# Designing a minibinder against a GYD domain protein

The target is a GYD domain superfamily protein from a Dehalococcoidia bacterium.

Target sequence: MSLYFLLGSLTHDGQRMLHSDPNLIVNRTRDMLIPGAEILTQYAVLGRYDFVMLVEADDNDAVARLSLELGMHTGLHLETLPAIPVGFMGDWMTPDPSDQAESVGLTPDFTPEEGPGDE

Starting binder: SAERREEIAIEAAQEIIDIAKKYGLKYFNDFMAKPPDQVVILVIVTDDNGDEVVFFILAYDDDDDDGGDDDDIVVEVVVFVRKHQ

Folding the sequences together gives this model.
């Protein structure tokens, strides 16, 4: 399973659907089932994109099928980006967010690093 | 350039994380994607109740062609809260 961003821009049709029923697009994405891909959450955003979706999928083919189905049913143009957990320390050894939060720079071993140059 | 976009986006994310630490937020998840023309970072900060503060960071070049100096980098940051209940 890998993480992906789906970055969405509303088409004119998508804007109309959202105006008429603000929950319609969200409900259609919730009702959609694609084997091997799952929308973990979605965020309405402003600027270059209108929506960001965080997706967990088996592989690129699964997320590509989800993206196509979303585009057909929601009126979104979607860009698919593979995402990796970063931790800003490149930690690939902790796939569980709760585990990472306890054992990496976020542990109870609190260290206020205010002002240590970013060299 | 792509390297400069990444550097700026990472610095923005790190400063946001540092600020969140000052407010007592201890649990962090972050994810990054680097397509050829942008950097996307999502930072999720979770408190003990499971409430989340989410930072969407997007860095990309302005459409103005500056001849490769990369001074026209745009950074967008969106912040929102998701209640656990």
């Amino acid at each position: 399973m890998s993480l992906y961003f789906l970055l969405g821009s509303l088409t004119h049709d998508g804007q109309r659907m959202l105006h008429s029923d603000p929950n319609l697009i969200v409900n259609r994405t919730r009702d959609m089932l694609i084997p091997g891909a799952e929308i973990l959450t979605q965020y309405a955003v402003l600027g270059r994109y209108d929506f960001v979706m965080l997706v967990e999928a088996d592989d690129n083919d699964a997320v590509a099928r989800l993206s196509l189905e979303l585009g057909m049913h929601t009126g979104l143009h979607l860009e698919t980006l593979p995402a990796i957990p970063v931790g800003f320390m490149g930690d690939w050894m902790t796939p569980d967010p709760s585990d990472q939060a306890e054992s990496v720079g976020l542990t109870p071993d609190f260290t206020p690093e205010e002002g240590p140059g970013d060299e | 350039s792509a390297e400069r976009r990444e550097e700026i986006a990472i610095e923005a994310a790190q400063e946001i994380i540092d600020i969140a630490k000052k407010y007592g937020l201890k649990y962090f998840n972050d994810f990054m994607a680097k397509p050829p023309d942008q950097v996307v970072i999502l930072v999720i900060v979770t408190d003990d109740n499971g409430d989340e503060v989410v930072f969407f960071i997007l860095a990309y070049d302005d459409d103005d062609d500056d001849g490769g100096d990369d001074d026209d980098i745009v950074v967008e940051v969106v912040v929102f809260v998701r209640k656990h209940q």

All structures and binding outcomes here are computed predictions, untested by experiment.

## F to M at position 31

The binder's F31, on its first strand, rests against target L3, I84 and P85. Which way does binding move with methionine there?

Downward: predicted binding deteriorates, and no reliable bound arrangement emerges. This hydrophobic patch probably prefers a rigid ring to a flexible chain. The starting design remains the parent sequence, the best so far and the basis of the next round.

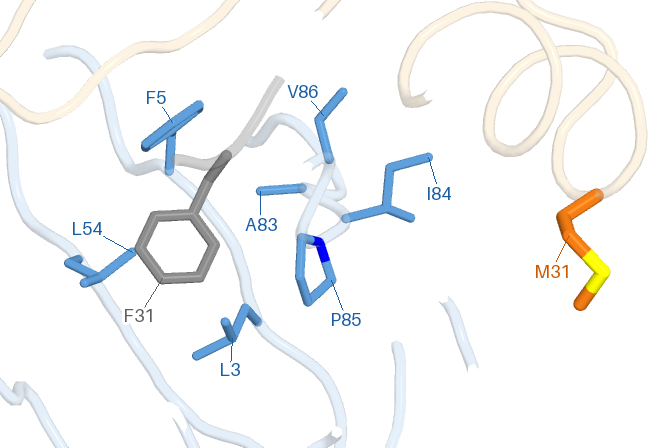
F to M at position 31, old side chain gray and new orange, with target residues including L3, I84 and P85 in blue. Only one of the repeated predictions is pictured each time, with dashes for its possible hydrogen bonds; the text counts only contacts that most of the models share.

## I to A at position 10, D to A at 18, F to N at 31

Alongside F31, two binder helix residues change: I10, which touches target F88, and D18, which has no steady contact. What's the verdict?

Unfavourable, with weaker predicted binding and no dependable docking. Losing hydrophobic bulk is a plausible cause, though no single replacement can be blamed.

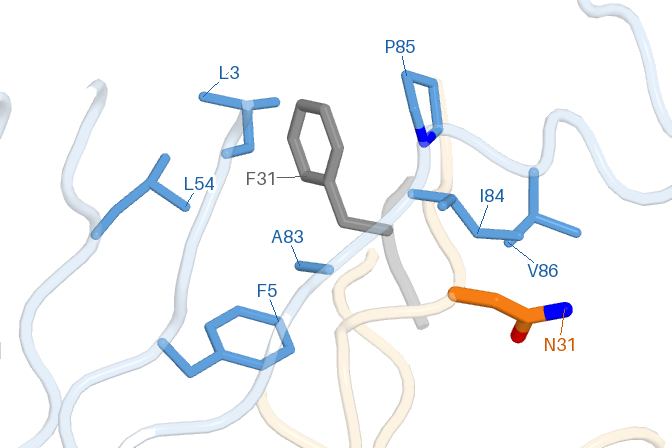
F to N at position 31, near target L3, I84 and P85.

## Q to M at position 14, D to H at 30, F to I at 56

Binder Q14 grazes target F88, D30 hydrogen-bonds to the backbone of target V86, G87 and F88, and F56 covers target L7, V45 and V52. Is binding tightened or loosened?

Loosened, by the look of the prediction. The binder's placement is uncertain, so contacts cannot say which replacement matters.

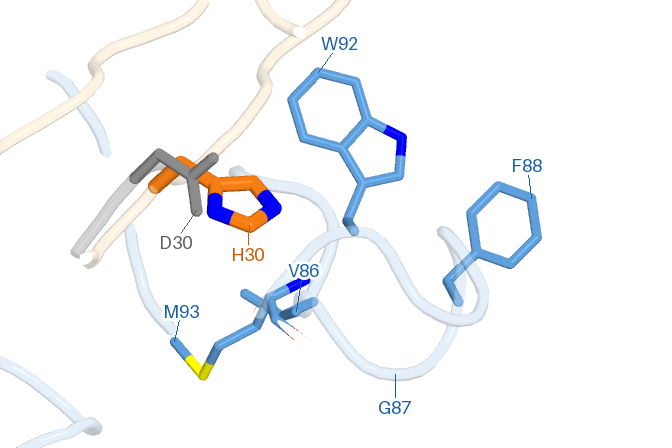
D to H at position 30, near target V86, G87 and F88.

## Q to D at position 38

From a binder loop, Q38 hydrogen-bonds to target Y49 and E79. What is the consequence of aspartate?

Reduced predicted binding, without a trustworthy model of the complex. Aspartate is shorter, cannot donate a side-chain hydrogen bond, and may be repelled by target E79.

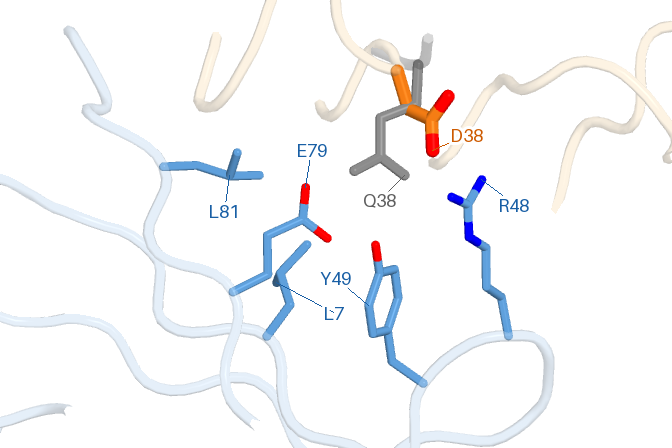
Q to D at position 38, near target R48, Y49 and E79.

## Q to G at position 14

Binder Q14 only brushes target F88. In which direction does glycine take binding?

Downward: modelled binding worsens, and the binder finds no convincing position. So faint a contact hardly explains this, but glycine may destabilise the helix.

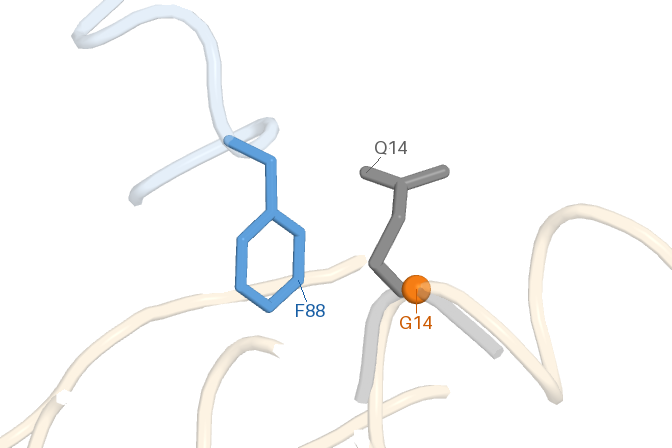
Q to G at position 14, near target F88.

## D to V at position 30

On the binder's first strand, D30 pairs backbone to backbone with target V86 and also bonds to the backbone of target G87 and F88. What's the verdict on valine?

Favourable: predicted binding improves, and this becomes the parent sequence. The V86 pairing survives, while the bonds to G87 and F88 go. As the binder shifts, its A33 meets target A83, its I44 and E52 reach target Y43, and its I41 leaves target F88. Valine suits strands and may steady the pairing while avoiding a partly buried charge.

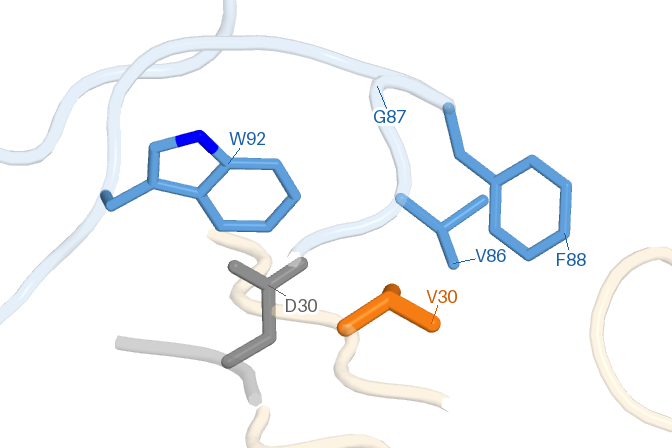
D to V at position 30, near target V86, G87 and F88.

## L to F at position 58

Binder L58, on the third strand, lies against target R48 and Y49. Does phenylalanine tighten or loosen binding?

It loosens it, in the prediction. The ring touches target V52 instead, and the binder shifts, separating its L42 and I44 from target Y43. The extra bulk seems to disturb the fit across the sheet.

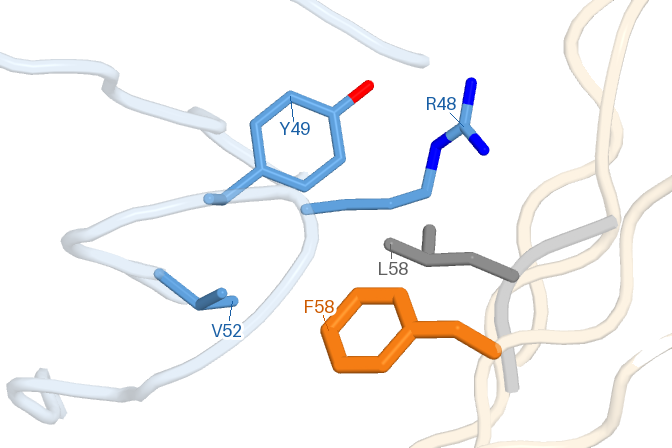
L to F at position 58, near target R48, Y49 and V52.

## Y to F at position 60

Further along that strand, binder Y60 leans on target R48. What follows from removing its hydroxyl?

Essentially unaltered predicted binding, so the parent sequence keeps tyrosine. Despite a shift in the binder, the ring still meets R48, suggesting that the hydroxyl adds little.

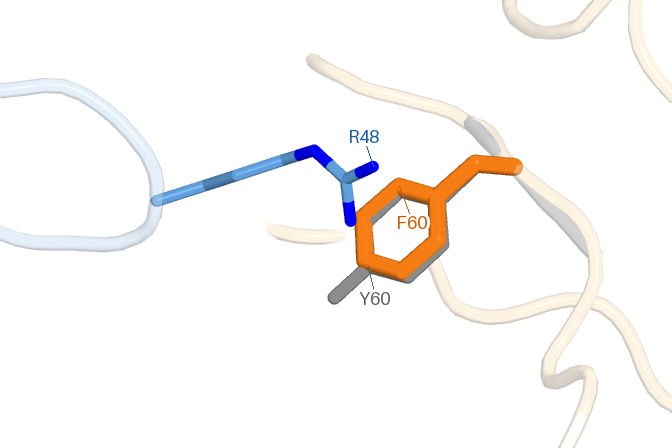
Y to F at position 60, beside target R48.

## V to H at position 30

Binder V30 rests on target V86 and pairs with its backbone. Which way does histidine move binding?

Downward: computed binding deteriorates. The pairing holds and histidine adds contact with target G87, while binder Y27 reaches target W92. However, binder F31 loses target F5, and binder I44 loses target Y43. The shift apparently trades central packing for less useful contacts at the edge.

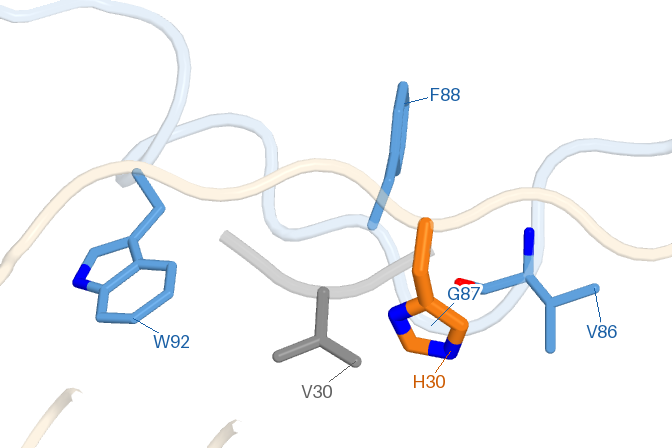
V to H at position 30, near target V86, G87 and W92.

## Y to L at position 27, Q to V at 38, R to I at 82

Binder Y27 skims target S103, and Q38 hydrogen-bonds to target Y49. On the binder's fourth strand, R82 bonds to target T41 and the Q42 backbone while lying against Y43. What's the verdict?

Strongly unfavourable, with far weaker predicted binding and no credible docking. Removing hydrogen bonds at two separate sites may be responsible, but this round cannot separate the three effects.

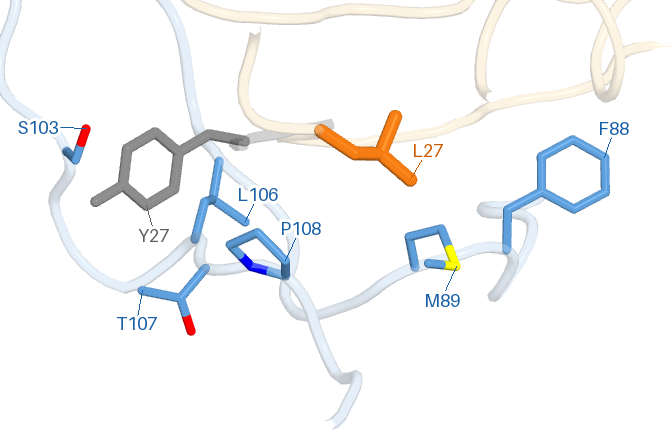
Y to L at position 27, near target F88, S103 and L106.

## V to L at position 40, F to Y at 80

Binder V40, on the second strand, touches target F5, and F80, on the fourth, touches target Y43. Is binding tightened or loosened?

Loosened, as modelled. Both contacts persist and leucine also reaches target L7, but the binder shifts and loses others, including that between its F56 and target L7. Leucine may crowd its neighbours, although the new hydroxyl could also contribute.

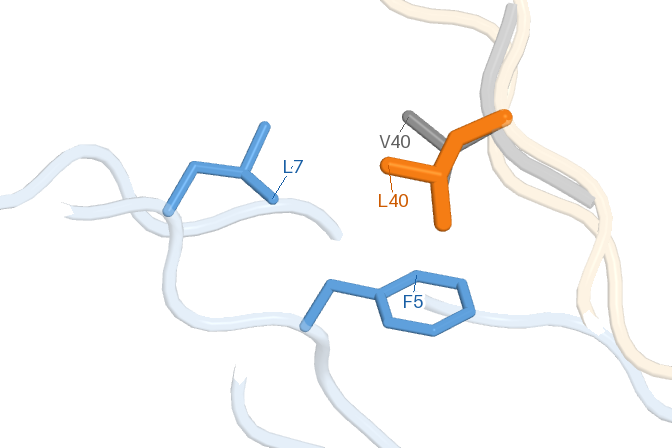
V to L at position 40, near target F5 and L7.

## F to I at position 28, F to W at 31, R to I at 82

Binder F28 has no steady contact, F31 now touches target L3, F5, L54 and P85, and R82 engages target T41, Q42 and Y43. What is the combined consequence?

Reduced predicted binding. Tryptophan gains target I84 but loses L3 and F5, while I82 keeps target Y43 without arginine's hydrogen bonds. An oversized ring or the missing bonds could each explain this.

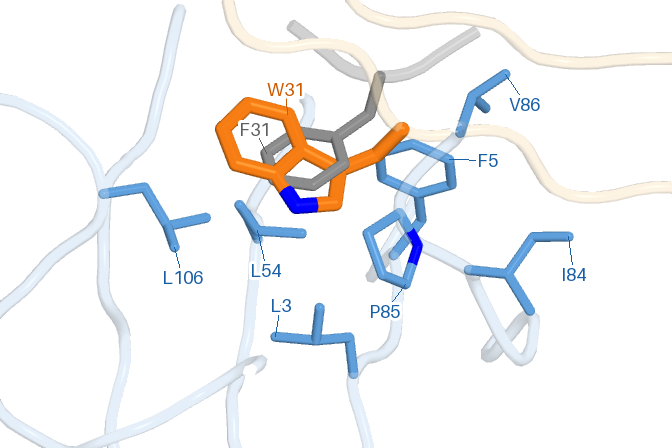
F to W at position 31, near target L3, F5, L54, I84 and P85.

## Q to W at position 38

Binder Q38 hydrogen-bonds to target Y49. Where does tryptophan send binding?

Downward, in the prediction. The ring lies against Y49 without the hydrogen bond, and the shifted binder loses some packing on target Y43 and V45. Taken with the aspartate result, this suggests that glutamine's reach and neutral amide both matter.

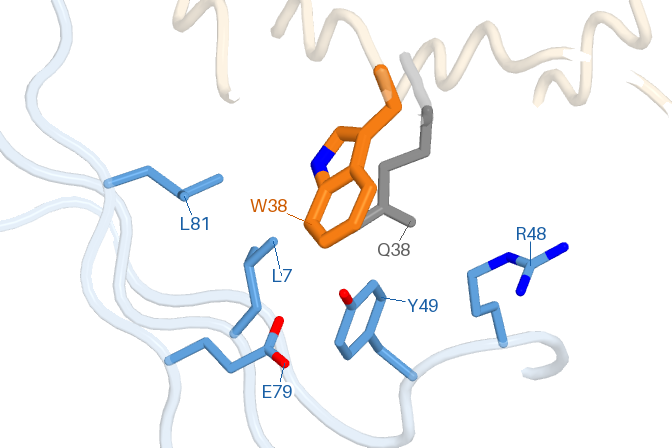
Q to W at position 38, near target R48, Y49 and E79.

## F to Y at position 31, F to I at 80

Binder F31 sits among target L3, F5, L54 and P85, and F80 meets target Y43. What's the verdict on this pair?

Favourable: predicted binding improves, and both replacements enter the parent sequence. Each new residue keeps the same partners, and binder I44 loses target Y43, so the contacts do not explain the gain. Tyrosine does preserve the single aromatic ring that position 31 seems to prefer, but neither replacement can claim the credit alone.

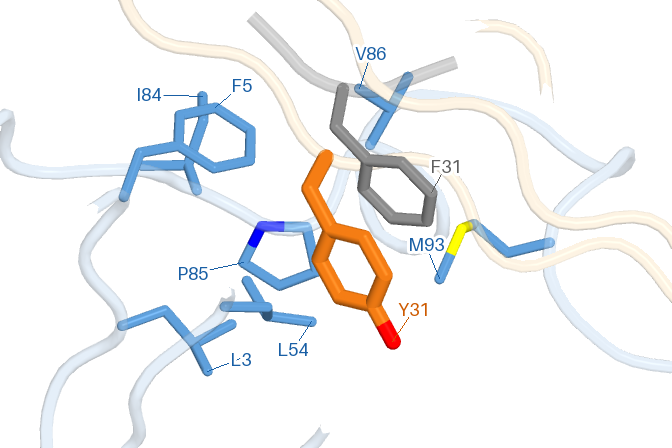
F to Y at position 31, near target L3, F5, L54 and P85.

## D to R at position 18, D to G at 64, V to N at 78

Binder D18, in the helix, and D64, in a loop, make no lasting target contact. V78, on the binder's fourth strand, touches target V45. Is binding tightened or loosened?

Tightened, by the look of the model, and all three carry forward. Asparagine keeps target V45 and hydrogen-bonds to the backbone of target L46. With the accompanying shift, binder I10 meets target W92, binder Q38 bonds to target R48, and binder E76 touches target G47. The new backbone bond is a plausible contributor, though reduced negative charge may also help against this acidic target.

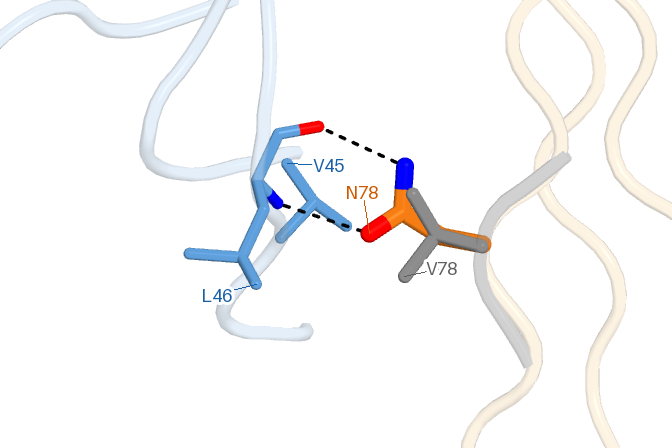
V to N at position 78, near target V45 and L46.

## F to L at position 56

Binder F56, on the third strand, spans target L7, V45 and V52. What does leucine mean for binding?

Reduced binding is predicted. Leucine no longer reaches L7, and binder Q38 and L58 lose contacts with target R48. The smaller side chain probably underfills this hydrophobic patch.

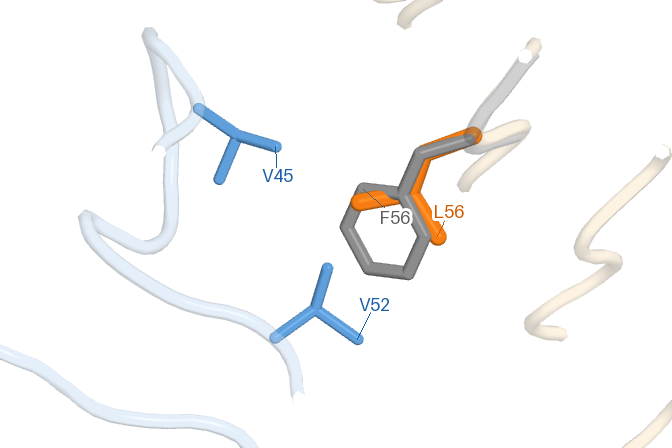
F to L at position 56, near target V45 and V52.

## Q to V at position 38, L to M at 42

Binder Q38 now hydrogen-bonds to target R48 and Y49, while L42, on the second strand, touches target F5 and Y43. Which way does binding go?

Downward: predicted binding weakens. The binder shifts, and methionine adds target V52, but valine makes no steady contact. The lost hydrogen bonds are the likelier cause, given the other replacements at position 38.

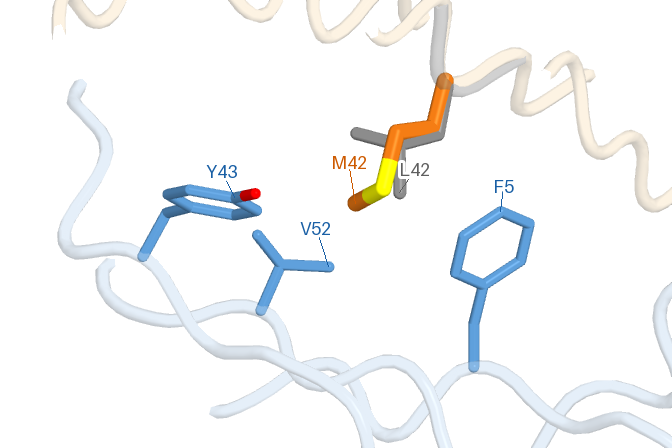
L to M at position 42, near target F5, Y43 and V52.

## F to L at position 56, L to F at 58

Binder F56 covers target L7, V45 and V52, and L58 meets target R48 and Y49. What's the verdict on swapping them?

Unfavourable, with weaker computed binding, so the parent sequence stands. Binder L56 retains only target V52, while F58 touches target L7 and Y49. The salt bridge from binder D37 to target R48 also disappears. The ring's location appears to matter, even with composition unchanged.

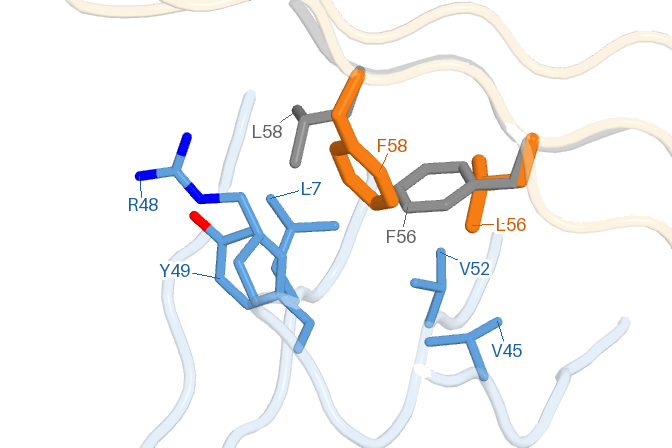
F to L at position 56 and L to F at 58, near target L7, V45, R48, Y49 and V52.

## What this target wants from a binder

The best design overall: SAERREEIAIEAAQEIIRIAKKYGLKYFNVYMAKPPDQVVILVIVTDDNGDEVVFFILAYDDDGDDGGDDDDIVVEVNVIVRKHQ

It carries D to R at position 18, D to V at 30, F to Y at 31, D to G at 64, V to N at 78 and F to I at 80. Its predicted binding is far better than the starting design's, and its interface is modelled with confidence.

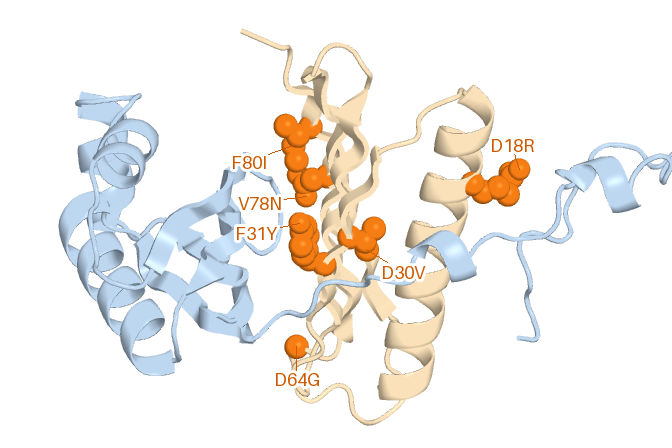
The final complex, with the target pale blue, the binder pale orange and side chains that differ from the start as orange spheres.

The predictions favour a first strand whose positions 30 and 32 pair with the backbone of target V86 and I84, with valine preferred to aspartate or histidine at 30. At position 31 they favour phenylalanine or tyrosine against target L3, F5, L54 and P85.

Across the binder's sheet, they favour closely sized hydrophobic residues: phenylalanine at 56 over target L7, V45 and V52, and leucine at 58 against target R48 and Y49. Binder V40, L42 and I80 extend the packing over target F5 and Y43, while either tyrosine or phenylalanine serves at 60.

Around this core, the favoured design uses polar side chains. Binder Q38 bonds to target R48 and Y49, binder D37 forms a salt bridge with target R48, and binder E76, N78 and R82 bond to the target's backbone. Of these, only Q38 is supported by single replacements.

The predictions discourage glycine at helix position 14, removing the rings at 31 or 56, adding bulk at 58, and replacing glutamine at 38 with an acidic or hydrophobic residue. Several variants gain a local contact yet fare worse, so each replacement is best judged by its effect on the whole interface.